Side-chain swaps in a minibinder against an HTH MarR-type domain-containing protein

The target is an HTH MarR-type domain-containing protein from Actinomycetes.

Target sequence: MPNERAADLTATTSVPAVLRAARKLTAGLEAELQREQLGIDHWLAVEALAAAAGLTMAELQAQTATAGPTLTRVVDKLISLSLAYREVDAVDRRKVRVYLSPRGDDLRARLSPALAEVEDRWLAAEGSALRKSLTRRGSRSIG

Starting binder sequence: MSVRERLRERLRENSARVDELTDEQRVRFYDLHGQFALAMDAYEPELAALDDDEFDRFYLGAQNLMIAEVKQ

Structure prediction before any mutation:
């Protein structure tokens, strides 16, 4: 109970705590992803593509919350590494779908254990404090 | 399973030779494979009628041609 508010005496929202926790997670994940020439945005796309049988750019944008121009660069990078590929949609030929390639599947399988370990260490270090911040949200009316 | 899904399944099952291509050739192979899949829509009834052994032979023949094309 003491010191919960040491840095938060100004009546914080959960936003700073969430952002700090996210930065730490992101740094840990990026350290692993760099070995494969990838960043977080690429990995989010890989995960979305693995969960579906092909996605349009609009669907991928919705699932990854990645801005359109950034997502275009992300997909082009994945294709240039042969981790993904495009097909014209069988039903609506105006649409193009992106699929994870066999190499993309293999990369995901190789990286998943290391990324899961990063997440586990992060949860151990930050999870209790983050959960407390989210459930309380500073419930103060400072802002 | 649609013919498109059967093509993607065979792509996944037969990735070893594609993995041996250079990076540039592999990118070209996947692009060509997508064009091939689109072209095969015109032959959906014929391809849907193939059993798995016939479809495998059809696919491997097409894969061989696409690999040869990207190596030129």
């Amino acid at each position: 109970m003491p010191n919960e508010r040491a840095a938060d005496l100004t009546a914080t929202t959960s936003v700073p705590a969430v952002l700090r926790a996210a930065r730490k997670l992101t740094a840990g994940l990026e350290a692993e992803l760099q070995r494969e020439q990838l960043g977080i945005d690429h990995w989010l796309a890989v995960e979305a593509l693995a969960a579906a049988a092909g996605l349009t750019m609009a669907e991928l944008q919705a699932q990854t919350a990645t801005a359109g121009p950034t997502l275009t660069r992300v997909v082009d990078k994945l294709i240039s590494l042969s981790l993904a590929y495009r097909e014209v949609d069988a039903v609506d030929r105006r649409k193009v779908r992106v699929y994870l390639s066999p190499r993309g599947d293999d990369l995901r399988a190789r990286l998943s254990p290391a990324l899961a370990e990063v997440e586990d260490r992060w949860l151990a270090a930050e999870g209790s404090a983050l959960r407390k911040s989210l459930t309380r949200r500073g419930s103060r009316s400072i802002g | 399973m649609s013919v498109r899904e059967r093509l993607r399944e065979r792509l996944r099952e037969n990735s070893a030779r594609v993995d041996e291509l250079t990076d540039e050739q592999r990118v070209r192979f996947y692009d060509l494979h997508g064009q091939f899949a689109l072209a095969m829509d015109a032959y959906e009834p014929e391809l849907a009628a193939l059993d798995d052994d016939e479809f495998d032979r059809f696919y491997l023949g097409a894969q061989n041609l696409m690999i040869a094309e990207v190596k030129q």

All structures and binding effects described here are computed rather than measured, and the predictions may be mistaken.

The first candidate puts glutamine in place of the binder's Arg4 and isoleucine in place of its Tyr30, and predicted binding is far weaker. In the starting design, Arg4 forms a salt bridge with target Glu87, hydrogen-bonds to the Val88 backbone and rests against Ala90. Tyr30 lies against target Ser82, Tyr85, Ser101 and Pro102. The candidate has no reliable binding position. Losing either the charge or the ring could be responsible.

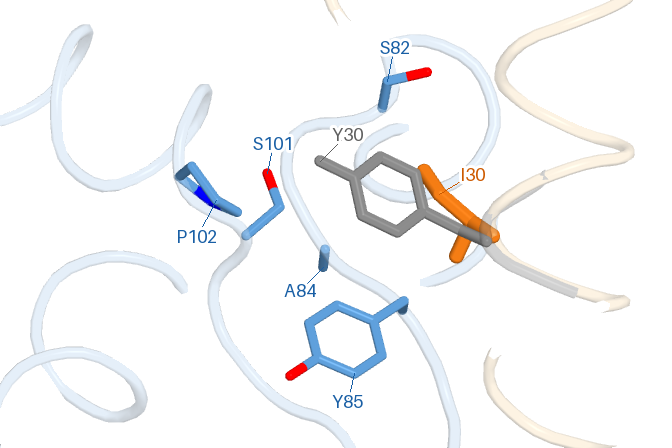
Isoleucine (orange) in place of Tyr30 (gray), overlaid on the earlier design's pose, with target Ser82, Tyr85, Ser101 and Pro102 in blue. Only one of the repeated predictions is pictured each time, with dashes for its possible hydrogen bonds; a bond that most other predictions lack is treated as absent in the text.

With phenylalanine in place of Tyr30 as the only swap, the candidate ranks far lower than the starting design and cannot be placed confidently on the target. Phenylalanine keeps the ring and lacks only the hydroxyl. That group may suit the polar surroundings of target Ser82 and Ser101, although no specific hydrogen bond is identified for it.

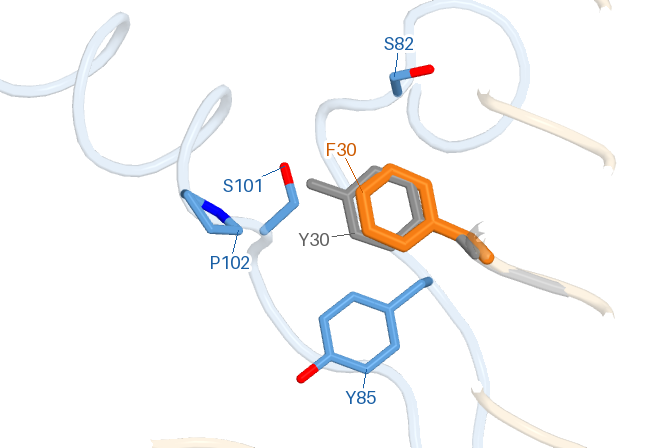
Phenylalanine in place of Tyr30, overlaid on the earlier pose, with target Ser82, Tyr85, Ser101 and Pro102.

Combining lysine in place of Arg8 with phenylalanine in place of Tyr30 sharply decreases predicted affinity. Arg8, in the binder's first helix, lies against target Glu87 and Tyr99, forming a salt bridge with the former and a hydrogen bond with the latter. Again no dependable complex emerges. Since phenylalanine does this by itself, the pair says little about lysine.

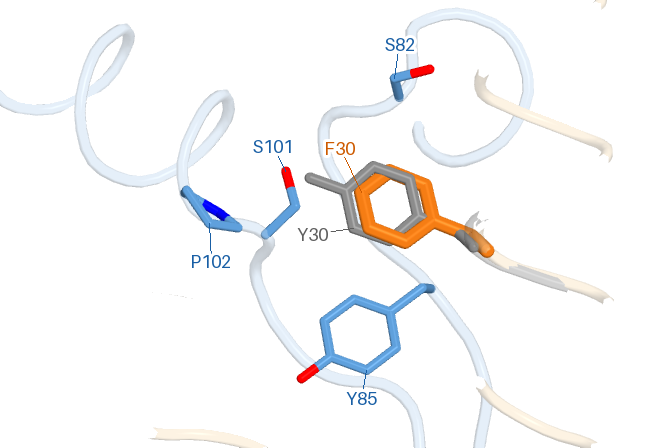
Phenylalanine in place of Tyr30 in the double swap, overlaid on the earlier pose, with target Ser82, Tyr85, Ser101 and Pro102.

When leucine stands in place of Arg12, the modelled interface deteriorates severely. The arginine, also in the first helix, touches target Pro102 and forms a salt bridge with Asp105. Leucine offers the aspartate neither a charge nor a hydrogen bond, which may be why the binder's placement becomes uncertain.

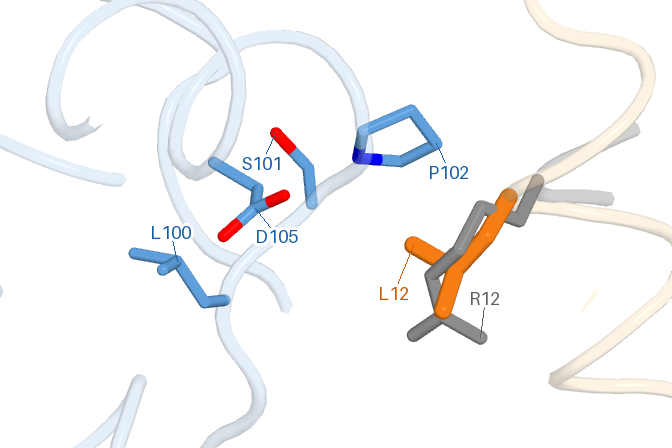
Leucine in place of Arg12, with target Leu100, Ser101, Pro102 and Asp105.

Histidine in place of Leu11 makes predicted binding much weaker. The leucine sits against the ring of Tyr85 on a target strand, whereas the histidine candidate finds no convincing position. A polar imidazole is probably a poor substitute in this hydrophobic contact.

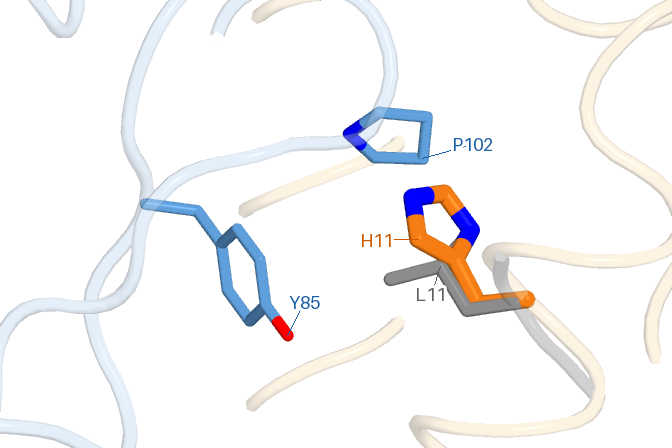
Histidine in place of Leu11, overlaid on the earlier pose, with target Tyr85 and Pro102.

Lysine in place of Arg8, now on its own, ranks far lower and leaves the binding arrangement unresolved. Because the positive charge is retained, charge alone seems insufficient. Arginine's longer reach and flat guanidinium group probably let it engage target Glu87 and Tyr99 together.

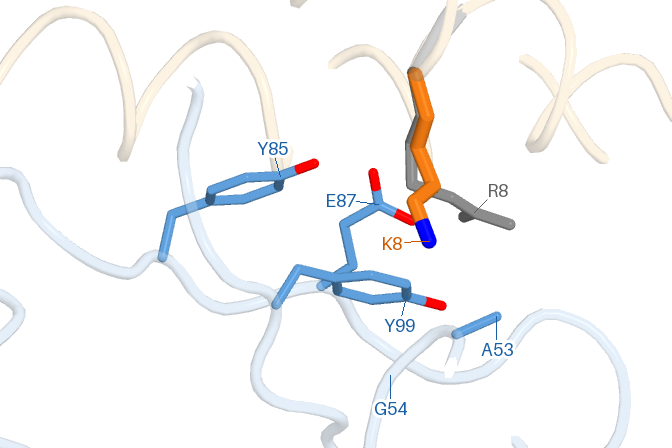
Lysine in place of Arg8, overlaid on the earlier pose, with target residues including Tyr85, Glu87 and Tyr99.

With tryptophan in place of Arg26, predicted affinity decreases steeply. Arg26, in the binder's third helix, rests against target Ser82 and Arg103, despite sharing the latter's positive charge. The swap removes that potential repulsion but yields no trustworthy complex. The rigid, bulky indole may not fit where a flexible chain does.

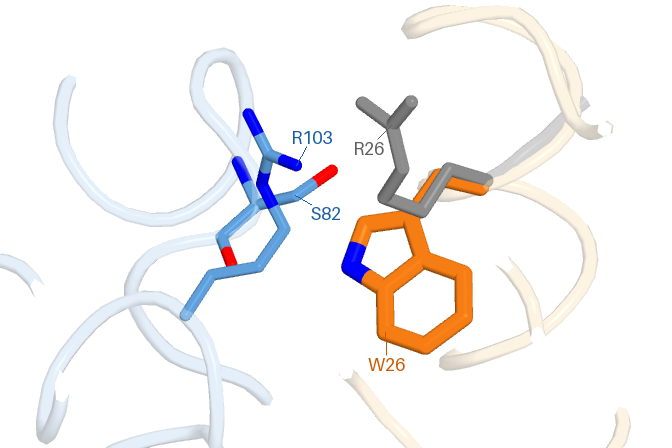
Tryptophan in place of Arg26, overlaid on the earlier pose, with target Ser82 and Arg103.

Leucine in place of Phe36 leaves predicted binding about the same. Neither side chain keeps a consistent contact with the target from this part of the third helix, which fits the lack of effect. The starting design remains the best design so far.

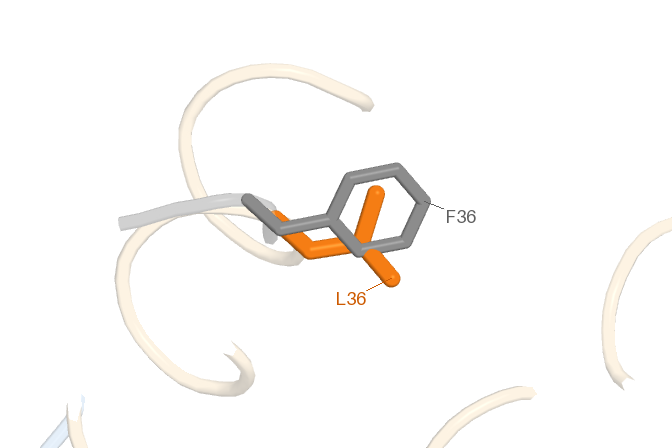
Leucine in place of Phe36, with no target residue near enough to be drawn.

Arginine in place of Glu13 makes predicted binding stronger. Neither residue at this first-helix position touches the target persistently, so direct contacts do not explain the gain. The charge reversal might act through longer-range electrostatics or on the helix itself. This candidate becomes the best design so far, and Arg13 is carried forward.

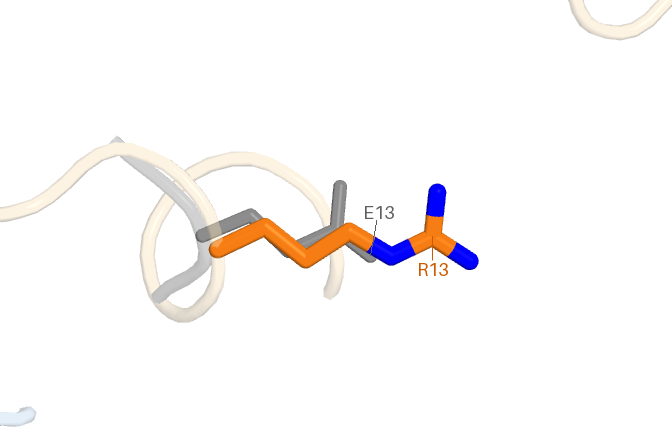
Arginine in place of Glu13, with no target residue near enough to be drawn.

Threonine in place of Arg12 ranks far lower than this new reference. In the best design so far, Arg12 hydrogen-bonds to the backbone of target Leu100 and forms a salt bridge with Asp105. With threonine, no binding position is well supported. It is polar but probably too short to reach these partners, and its branched side chain is less favorable in a helix.

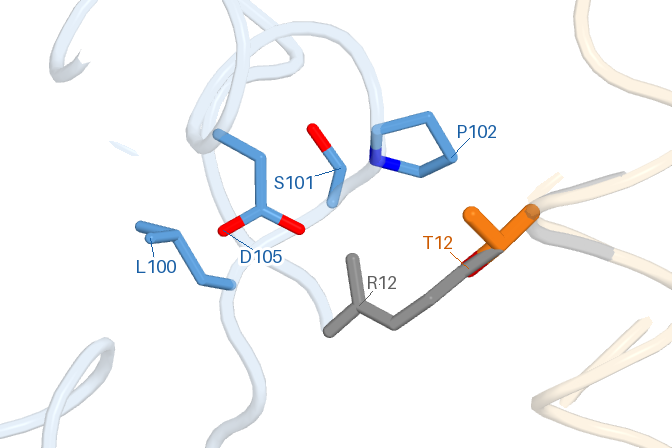
Threonine in place of Arg12, with target Leu100, Ser101, Pro102 and Asp105.

With histidine in place of Arg12, predicted affinity is essentially unchanged. The salt bridge and the bond to the target's Leu100 backbone give way to a hydrogen bond with Asp105 and packing against Ser101 and Pro102. A full positive charge thus appears dispensable if the side chain can both pack and donate a hydrogen bond. The swap is not retained.

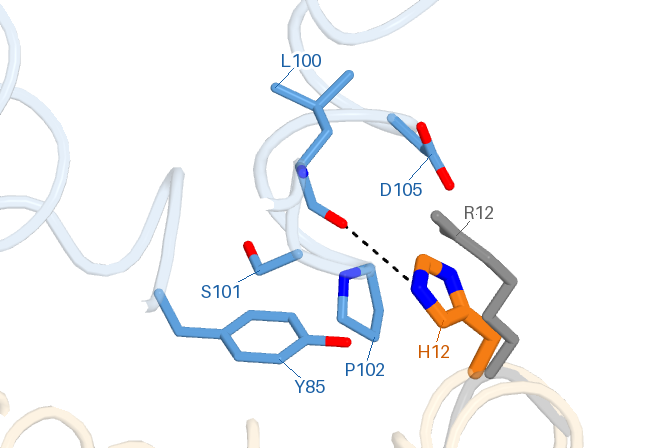
Histidine in place of Arg12, with target Tyr85, Leu100, Ser101, Pro102 and Asp105.

The next candidate has histidine in place of Arg12 and methionine in place of Asp23, and it ranks about level with the best design so far. Histidine makes the same contacts as before. Asp23 only grazes target Ser82, while methionine leans on Leu81. Nearby, binder Arg26 trades its packing on target Ser82 for a hydrogen bond, and binder Val27 comes against that serine. The rearrangement brings no net benefit, and neither swap is kept.

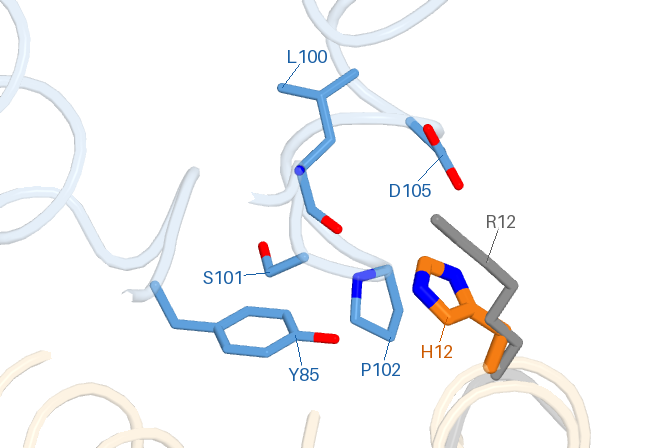
Histidine in place of Arg12 in the double swap, with target Tyr85, Leu100, Ser101, Pro102 and Asp105.

The modelled interface deteriorates sharply with tryptophan in place of Tyr30. The tyrosine's fit among target Ser82, Tyr85, Ser101 and Pro102 gives way to an uncertain complex. Taken with the phenylalanine result, this suggests that aromatic character is not enough and that the site depends on tyrosine's particular size and hydroxyl.

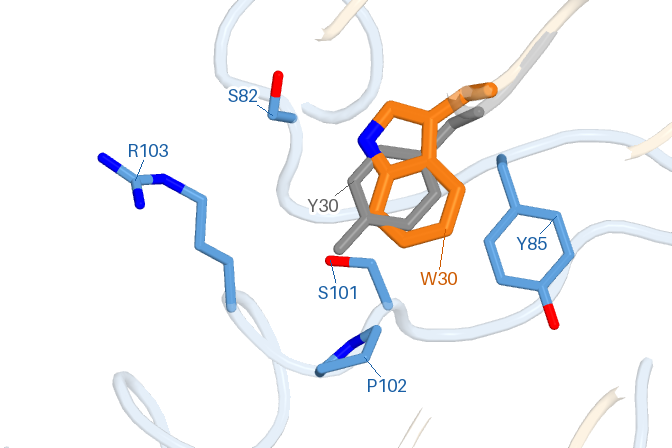
Tryptophan in place of Tyr30, with target Ser82, Tyr85, Ser101, Pro102 and Arg103.

With isoleucine in place of Leu11 and leucine in place of Val27, predicted binding is weaker. Ile11 touches target Tyr85 and Pro102, as Leu11 does in the best design so far, while position 27 shifts from target Ser80 to Ile79. Binder Arg4 gains packing against target Glu87, but binder Tyr30 loses Ser82 and Pro102, and binder Leu38 loses Val88. The third helix may be sitting less snugly, though neither swap can be singled out.

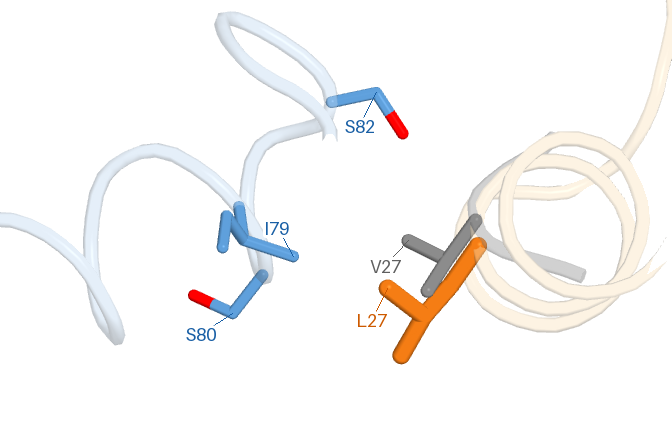
Leucine in place of Val27, with target Ile79, Ser80 and Ser82.

Predicted affinity increases with alanine in place of Leu65. The position lies in the binder's fourth helix and has no lasting target contact before or after, so any explanation is indirect, such as an adjustment in how the binder's helices pack. Ala65 joins Arg13 in the best design so far.

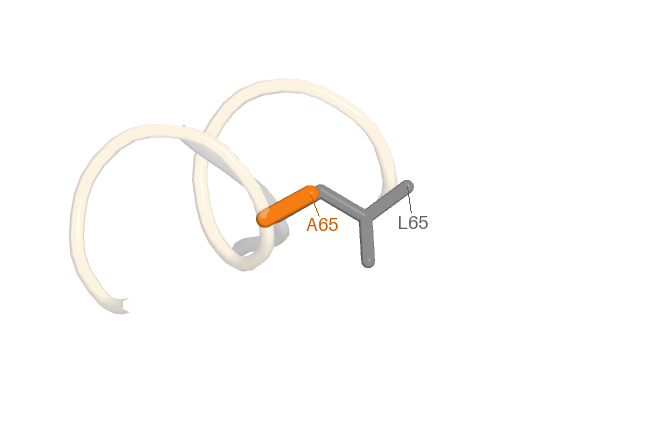
Alanine in place of Leu65, with no target residue near enough to be drawn.

A candidate with asparagine in place of Val27 and phenylalanine in place of Leu38 ranks far lower. Asn27 keeps the valine's contact with target Ser80 and adds hydrogen bonds to that residue's backbone and to Ser82. Phe38 meets target Val88 and Arg93, as the leucine does, but binder Asp41 loses its salt bridge with Arg93. The larger ring might disturb that pair, or the new hydrogen bonds might not repay the cost of burying a polar group. The two swaps cannot be separated here.

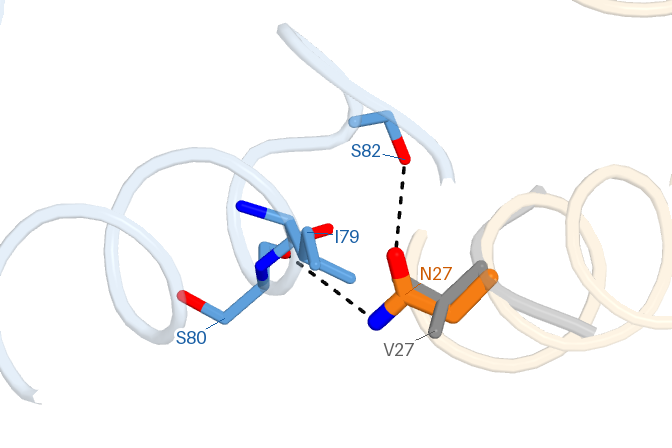
Asparagine in place of Val27, with target Ile79, Ser80 and Ser82.

Histidine in place of Arg12, now alongside Ala65, again leaves predicted binding much as it was. In this background the arginine only rests against target Pro102. Histidine keeps that contact, adds Ser101, and hydrogen-bonds to Asp105 and the Leu100 backbone. The added contacts do not translate into a higher rank, and the swap is not adopted.

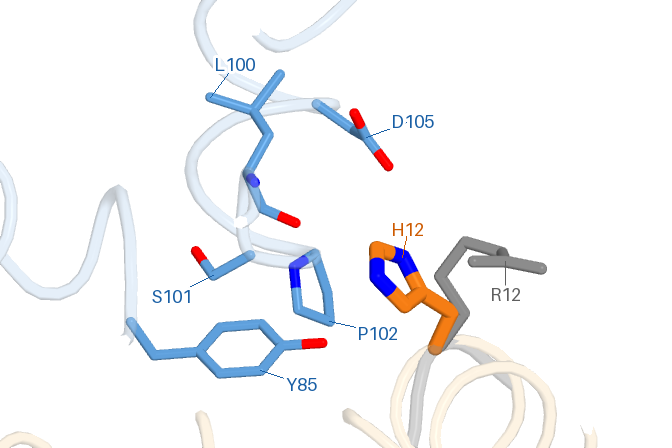
Histidine in place of Arg12 in the Ala65 background, with target Tyr85, Leu100, Ser101, Pro102 and Asp105.

With tyrosine in place of Arg12 and arginine in place of Glu69, the modelled interface improves. Where Arg12 touches only target Pro102, Tyr12 lies against Ser101, Pro102 and Asp105 and hydrogen-bonds to the backbone of Leu100 and Ser101. Binder Val27 gains a backbone hydrogen bond to target Ser82, while binder Arg8 loses its packing on Glu87 but retains the salt bridge. Position 69, in the fourth helix, has no regular target contact either way. A long, flat side chain with a polar tip plausibly suits position 12, but distant swaps have already mattered, so the gain cannot be assigned to tyrosine alone. Both swaps are carried forward.

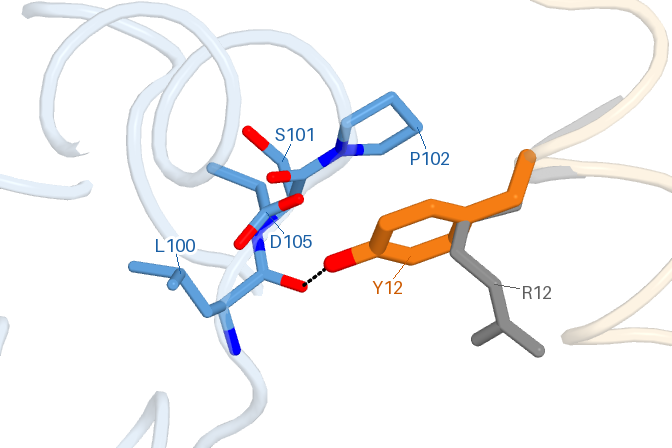
Tyrosine in place of Arg12, with target Leu100, Ser101, Pro102 and Asp105.

Methionine in place of Ser15 makes predicted binding far weaker than in the best design so far. From the binder's second helix, both side chains touch target Pro102. With methionine, binder Val27 loses its backbone hydrogen bond to target Ser82, and binder Asp19 is no longer close to the like-charged Asp106. The longer side chain may wedge the surfaces apart, outweighing any relief of repulsion, and Ser15 stays.

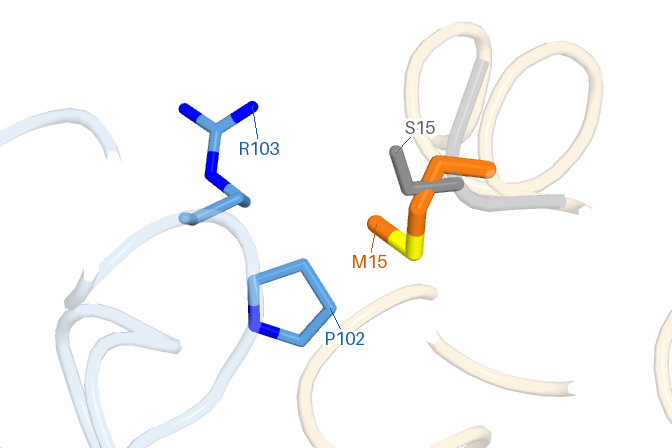
Methionine in place of Ser15, with target Pro102 and Arg103.

The best design overall carries Tyr12, Arg13, Ala65 and Arg69. It ranks far higher than the starting design, and its interface is predicted with confidence.

Final binder sequence: MSVRERLRERLYRNSARVDELTDEQRVRFYDLHGQFALAMDAYEPELAALDDDEFDRFYLGAQNAMIARVKQ

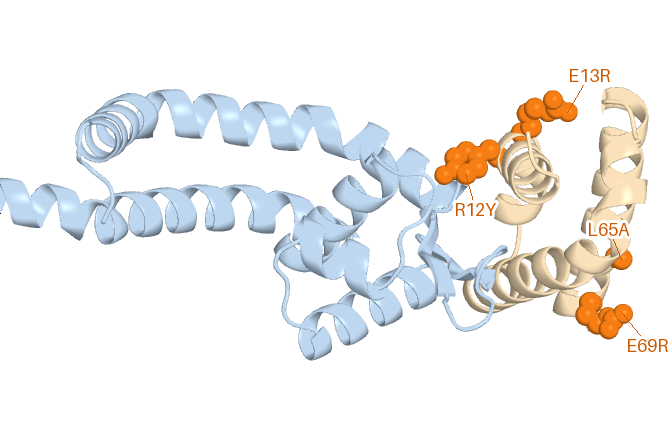
The whole final complex, with the target in pale blue, the binder in pale orange and the side chains that differ from the start as orange spheres.

Against this target, the predictions favor a binder that covers Tyr85 and Pro102 and makes polar contacts on either side. Binder Tyr30, Leu11 and Ser15 occupy this center, with His33 also touching target Tyr85. Position 30 appears to need tyrosine itself, position 11 a hydrophobic side chain rather than histidine, and position 15 a small one. At binder position 12, they favor a side chain long enough to reach the target's Leu100 to Asp105 stretch and able to donate a hydrogen bond. Tyrosine is in the best design, arginine and histidine are comparable to each other, and leucine and threonine fare badly.

Around that center, the predictions favor arginine at binder position 8 for target Glu87 and Tyr99. The best design also pairs binder Arg4 with target Glu87, Asp19 with Arg103 and Asp41 with Arg93, and sets binder Val27 against target Ser80 and Leu38 against Val88 and Arg93, although none of these binder residues is changed in isolation. The predictions argue against lysine at position 8 and against added bulk at positions 15, 26 and 30, and they give no reason to value extra hydrogen bonds for their own sake. They also favor Arg13 and Ala65, so positions outside the interface deserve attention even when contacts cannot explain their effect.